The target is a GON domain-containing protein from Methanoplanus.

Target sequence: MKDSEFTSYCGLYCPDCIHFRNNHSPVAYQLKKELGRADFFKYSSVRSHPVPEYEDFDKFIAVLDRLIAHQCRYGCRKVGSCIYSGGEPCPVVRCCQEKGYSGCWECENFRDCDKFDVIRKFCGESNVKNLELIKIYGPEKWVEKRHPFYRWD

Starting binder sequence: MDYSDLSVEEAAEYLDEEGISPVAFMNQLGQDLLAEGLKATPENFKKLSEKDLEIAKYFIDEGLVDEDDFSFSEEYSGAATKAAKKLVKYLKNQ

Predicted starting complex, target first:
Amino acid sequence: MKDSEFTSYCGLYCPDCIHFRNNHSPVAYQLKKELGRADFFKYSSVRSHPVPEYEDFDKFIAVLDRLIAHQCRYGCRKVGSCIYSGGEPCPVVRCCQEKGYSGCWECENFRDCDKFDVIRKFCGESNVKNLELIKIYGPEKWVEKRHPFYRWD
Amino acid sequence: MDYSDLSVEEAAEYLDEEGISPVAFMNQLGQDLLAEGLKATPENFKKLSEKDLEIAKYFIDEGLVDEDDFSFSEEYSGAATKAAKKLVKYLKNQ
């Protein structure tokens, strides 16, 4: 696997992403099938009094359905969009493509870019720190030194 | 993928055993299209694998997937999911 192929424009590494070729999609599907085998959907509605957690069964299934549906196959560099981008091309990817950049490390203004607001909630400053590393080491050699994809501070 | 030599029905069983739901399969076709730089249009849907299109049509005809399976919250629907929804709509009219 070529590290540059899975180095996002914004300085994140696709194999570190929770959605990238994940195993929870098939596991969630197998669980949902098992629950459907005995019509657990109807059962949970009848038995919510002795088991109050069953009142949330529809919400639980909605979460399972999302997990089932979403497994990233190629990464956002090839697809041009993240599962959570709202269906529009990622503004970071679009900006780089319009400017002819291979990634944000080629932009003089990446350290103060507001387009990263869409990812700051989960990566903090990691992507900007990673862009510094990519600028120093290149997109094939930065990965060993990378900051975490997820920063839950 | 190891299902290219299977009948459509056998391929569907193989995918089910591998934990690939019909919805997930359609999402993967949406990703396949976008990874080739193609917009989700009827003209471009014909460029997907013939075997994959046959499996997708089988899922739709058997009622195992429908457009409403891709009506998640707008905030959570990515381009691949929207492409998959359009593909289901297209194949229903074939």

None of these binders was made or assayed; all structures and binding effects are predictions.

The first design gave the binder asparagine in place of Gln28, alanine in place of Ser77, leucine in place of Ala79 and proline in place of Ala80. Only Ser77 had made firm contact, a backbone hydrogen bond to the target's Gly87. The edits were predicted to strengthen binding, and this became the parent sequence. That bond was lost, but Asn28 settled against the target's Arg73, Leu79 against its Ser81, and Pro80 against its Val79 and Ile83. Added packing probably outweighed the loss.

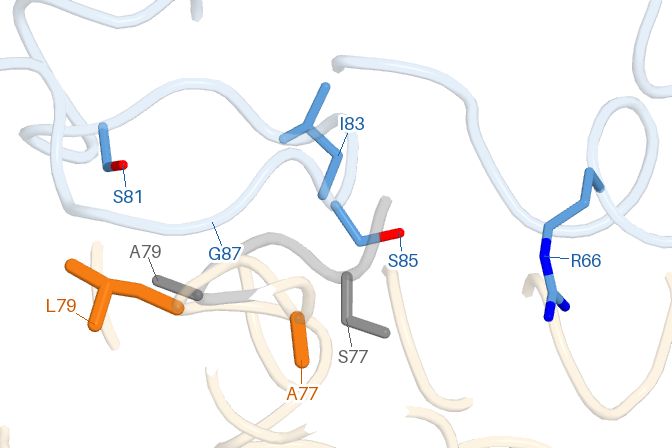
Leucine in place of Ala79 and alanine in place of Ser77 near the target's Ser81 and Gly87, with old side chains gray, new ones orange and target residues blue. These views use one predicted model apiece and draw its polar contacts as dashes; the text follows the consensus of the predictions, so the two can differ.

Next came tryptophan in place of Asp16, leucine in place of both Ser21 and Asp32, and arginine in place of Gln31. Asp16 had bonded to the target's Tyr29 and Lys33, Ser21 had touched that tyrosine, and Gln31 and Asp32 had held the target's Gln71–Tyr74 loop. The modelled interface deteriorated sharply, leaving no reliable pose. Two salt bridges had lost their acids, a plausible cause.

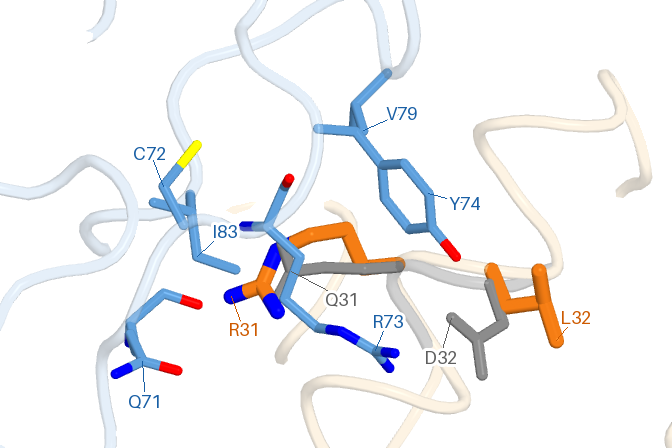
Arginine in place of Gln31 and leucine in place of Asp32, by the target's Arg73 and Tyr74.

Another design carried glutamine in place of Asp16, tryptophan in place of Gln31, tyrosine in place of Ala35 and histidine in place of Ala77. Gln31 had hydrogen-bonded to the target's backbone at Gln71 and Arg73, and Ala35 had rested on its Tyr74 and Lys78. Binding was predicted to weaken. The binder shifted, Trp31 meeting the target's Cys72 and Ile83 and Tyr35 its Lys78–Gly80 stretch, while positions 16 and 32 lost their salt bridges. Aromatic packing apparently could not replace the polar bonds.

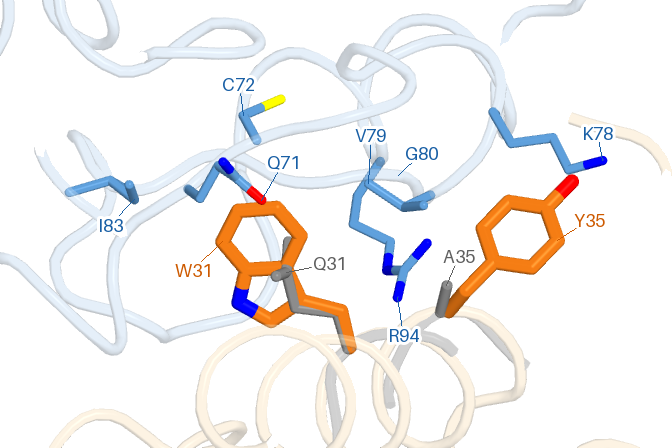
Tryptophan in place of Gln31 and tyrosine in place of Ala35, by the target's Cys72, Val79 and Ile83.

Threonine in place of Val23, arginine in place of Asn27, glycine in place of Leu34 and valine in place of Ala77 followed. Val23 and Asn27 had engaged the target's Ala69, and Leu34 had covered its Val79. Predicted binding weakened greatly. Arg27 bonded to the target's Gln71 backbone instead, Thr23 lost contact and Gly34 scarcely reached Val79, so forfeited nonpolar packing may have contributed.

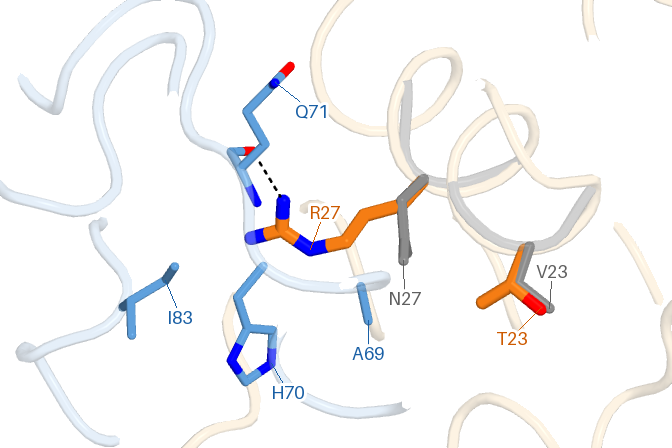
Arginine in place of Asn27 and threonine in place of Val23, near the target's Ala69 and Gln71.

The binder then received proline in place of Gly19, glutamine in place of Asn28, asparagine in place of Gln31 and alanine in place of Lys86. Asn28 and Gln31 had both lain against the target's Arg73; the other two had contributed little contact. The modelled interface deteriorated severely, and no dependable pose emerged. The shorter amide at 31 may have fallen short of the target's backbone, or proline may have strained the binder's loop.

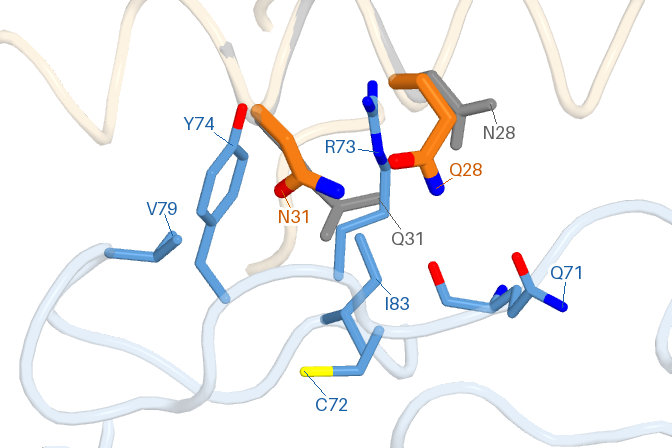
Asparagine in place of Gln31 and glutamine in place of Asn28, by the target's Gln71 and Arg73.

Glutamine in place of Asp16 was tried again, with aspartate in place of Ser21, threonine in place of Ala24 and methionine in place of Leu34. The first two positions had met the target's Tyr29, Ala24 had brushed its Ile68 and Ala69, and Leu34 had covered its Val79. Binding was predicted to weaken drastically, with the pose unresolved. Removing the charge opposite the target's Lys33 was one possible cause.

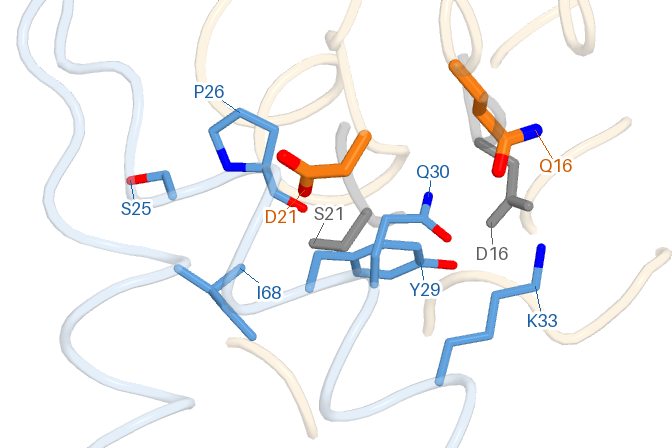
Glutamine in place of Asp16 and aspartate in place of Ser21, near the target's Tyr29 and Lys33.

A further design put leucine in place of both Ile20 and Phe72, glycine in place of Asn28 and alanine in place of Asp32. Ile20 had grazed the target's Tyr29, Phe72 had leaned on its Arg66, and Asn28 and Asp32 had flanked its Arg73. The modelled interface deteriorated. Leu72 found no steady partner, and Ala32 still touched the target's Tyr74 but could form neither the hydrogen bond to it nor the salt bridge to Arg73, a likely cost.

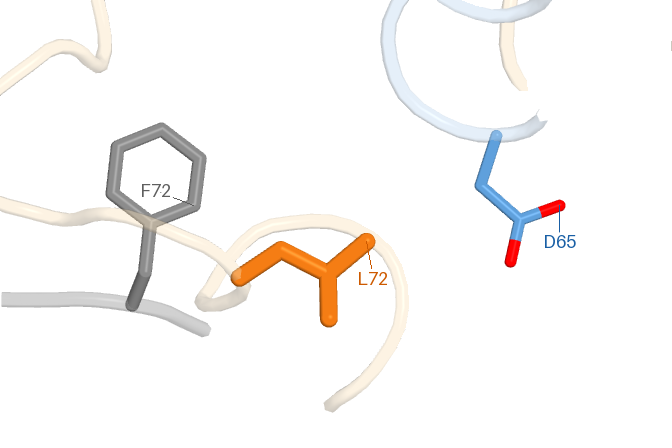
Leucine in place of Phe72, near the target's Asp65.

Leucine in place of Phe72 reappeared alongside serine in place of Val23 and aspartate in place of Ser71. Val23 had sat on the target's Ala69, whereas Ser71 had lacked a stable partner. This combination was predicted to strengthen binding and became the parent sequence. Ser23 kept its contact, Leu72 now met the target's Tyr84, and the binder's Asp71, Asn27 and Glu75 gained backbone-mediated hydrogen bonds to the target's Arg66, Gln71 and Gly86, respectively. The value of Leu72 seemed to depend on the accompanying edits.

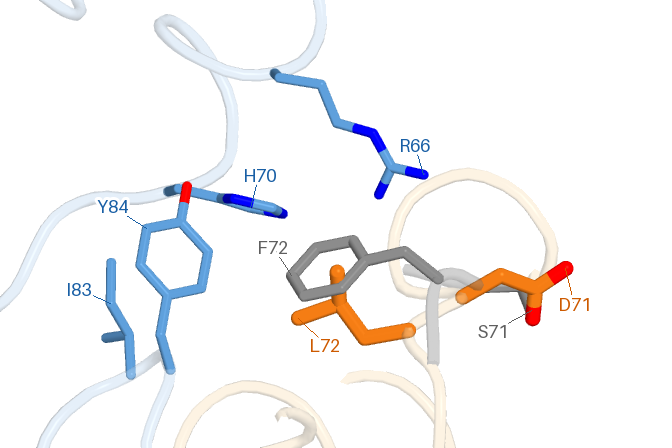
Leucine in place of Phe72 and aspartate in place of Ser71, by the target's Arg66 and Tyr84.

Alanine in place of Ile20, glycine in place of Ala24 and leucine in place of Glu75 came next. The first two residues had been peripheral, while Glu75 had paired backbones with the target's Gly86. The modelled interface deteriorated markedly. That bond vanished, as did packing by the binder's Tyr76 and Pro80 on the target's Val118 and Ile83. The binder's loop may have moved, and glycine may have loosened its second helix.

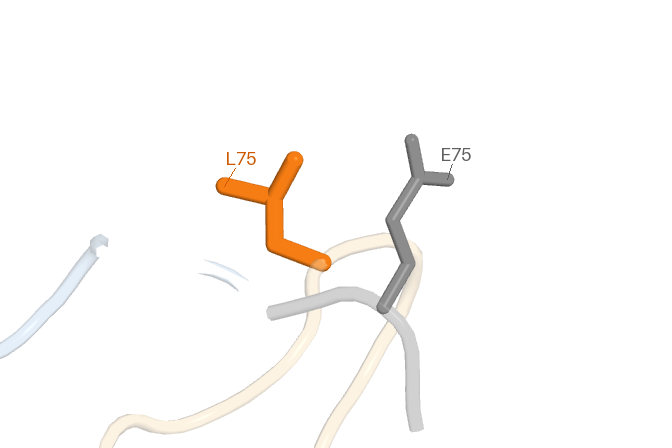
Leucine in place of Glu75, with no target residue close enough to draw.

The following design had arginine in place of Ile20, proline in place of Ala24, and methionine in place of both Leu34 and Phe70. Only Leu34, on the target's Val79, had made substantial contact. Predicted binding weakened steeply, and the binder could not be placed with confidence. The old contacts did little to explain this, though proline could have distorted the second helix.

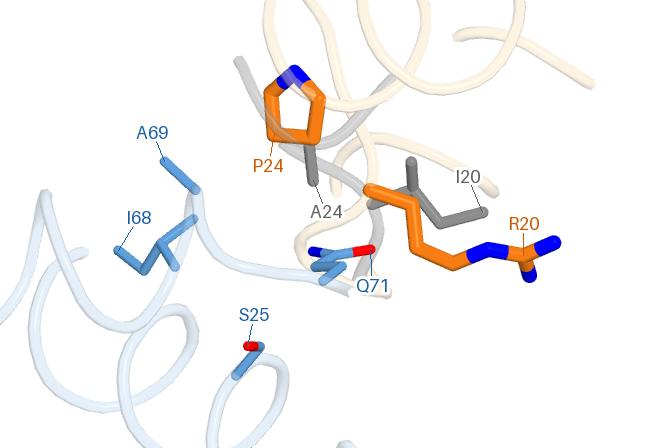
Proline in place of Ala24 and arginine in place of Ile20, near the target's Ile68, Ala69 and Gln71.

Histidine in place of Gln31 and glutamine in place of Asp32 were combined with aspartate in place of Glu75 and arginine in place of Lys86. Gln31 and Asp32 had gripped the target's Arg73 and Tyr74, Glu75 had bonded to its Gly86, and Lys86 had skimmed its Glu88. The modelled interface deteriorated badly, yielding no trustworthy pose. Positions 31 and 32 probably needed a precise shape and charge.

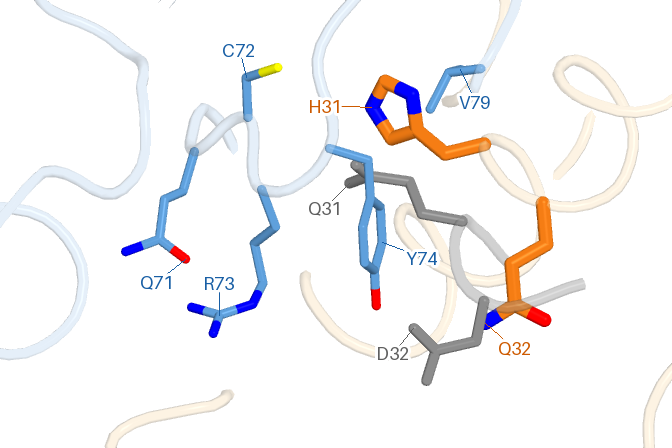
Histidine in place of Gln31 and glutamine in place of Asp32, by the target's Gln71–Tyr74 loop.

Then came serine in place of Asp68, tyrosine in place of Asp69, aspartate in place of Glu74 and valine in place of Thr81. None of these binder residues had done more than graze the target. Binding was predicted to strengthen, making this the parent sequence. Tyr69 lay against the target's Asp65 and Ala69, with backbone-mediated hydrogen bonds to its Arg66 and His70, and Val81 packed against its Ile83. Both plausibly helped by covering underused surface.

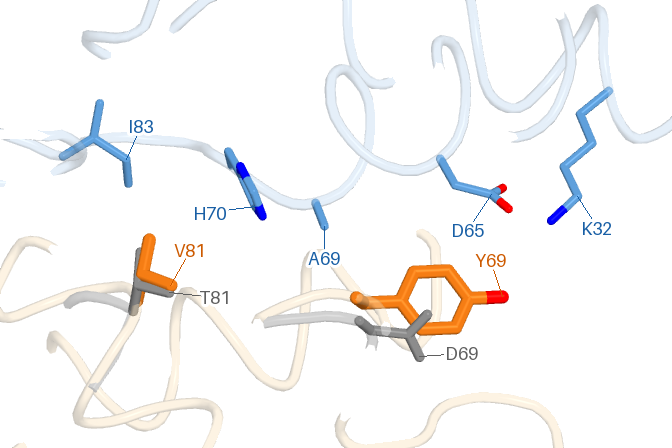
Tyrosine in place of Asp69 and valine in place of Thr81, by the target's Asp65, Ala69 and Ile83.

Serine in place of Asp16, glutamine in place of Asn28, glutamate in place of Asp74 and tyrosine in place of Lys82 were tried together. Asp16 and Lys82 had formed salt bridges with the target's Lys33 and Glu88, Asn28 had touched its Arg73, and Asp74 had skirted its Gly86 and Gly87. The edits were predicted to weaken binding. Ser16, Gln28 and Tyr82 still reached Lys33, Arg73 and Glu88, but both charge pairs were gone, along with two backbone-mediated bonds elsewhere. Proximity alone was apparently insufficient.

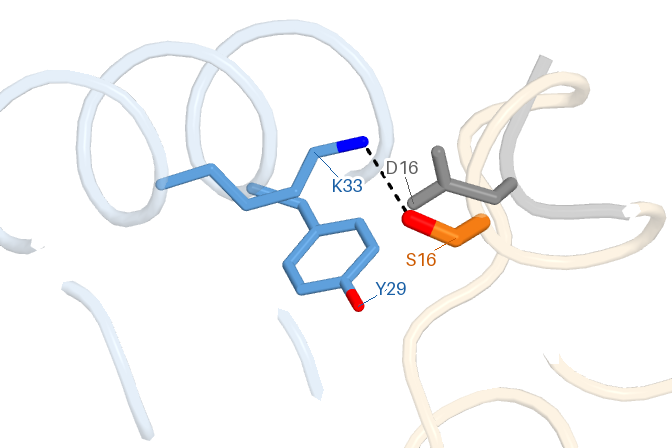
Serine in place of Asp16, beside the target's Tyr29 and Lys33.

Another design set glycine in place of Ser21, phenylalanine in place of Asn28 and aspartate in place of Ala77. Ser21 had touched the target's Tyr29 and Asn28 its Arg73, while Ala77 had been marginal. The modelled interface was essentially unchanged in quality, and the parent sequence was retained. Phe28 spread across the target's Gln71 and Arg73, perhaps offsetting the looser contact of Gly21.

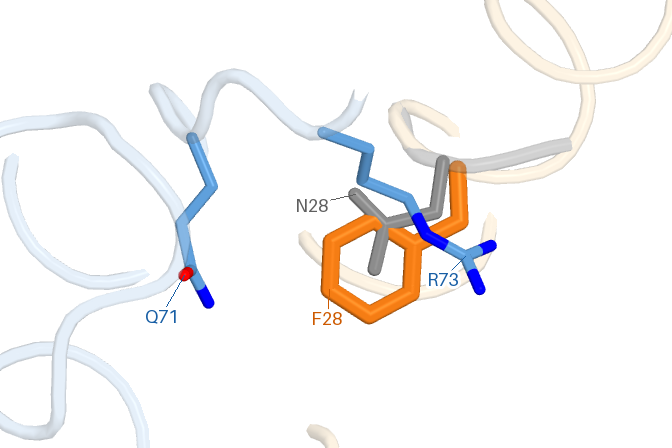
Phenylalanine in place of Asn28, by the target's Gln71 and Arg73.

Glycine in place of Ala35, aspartate in place of Leu79, alanine in place of Pro80 and glutamine in place of Lys86 followed. Ala35 had rested on the target's Tyr74, Leu79 on its Gly80, Ser81, Glu88 and Pro89, and Pro80 on its Val79 and Ile83; Lys86 had been peripheral. Binding was predicted to weaken greatly, and no credible pose remained. Stripping away nonpolar surface while putting an acid near the target's Glu88 was a likely cause.

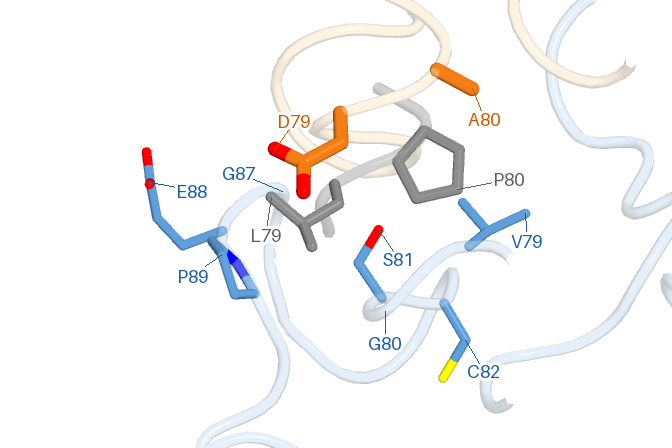
Aspartate in place of Leu79 and alanine in place of Pro80, near the target's Val79, Ser81 and Glu88.

The best design was the one that introduced Tyr69 and Val81, combining all three accepted sets of edits. Its interface was confidently modelled, and its predicted binding was far stronger than at the start.

Final binder sequence: MDYSDLSVEEAAEYLDEEGISPSAFMNNLGQDLLAEGLKATPENFKKLSEKDLEIAKYFIDEGLVDESYFDLSDEYAGLPVKAAKKLVKYLKNQ

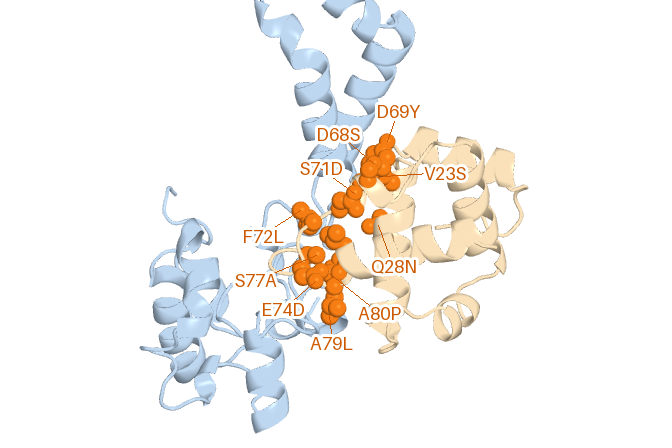
The final complex, with the target pale blue, the binder pale orange and side chains that differ from the start as orange spheres.

Although edits were only assessed in groups, the predictions favored a polar center on the binder: Asn27 and Gln31 bonding to the target's backbone between Ala69 and Arg73, and Asp32 to its Tyr74, even though the salt bridge to Arg73 was absent from the final model. They also favored complementary charges, with Asp16 facing the target's Lys33 and Lys82 facing its Glu88. Around these, the preferred packing came from Leu34, Pro80 and Val81 on the target's Val79 and Ile83, Leu79 by its Ser81 and Pro89, Tyr69 on its Asp65 and Ala69, and Leu72 on its Tyr84. Position 28 appeared able to accept an aromatic ring. The predictions argued against replacing Asp16, Gln31, Asp32 or Leu34, putting an acid at 79, or introducing glycine or proline at 24, since every design that did so fared worse.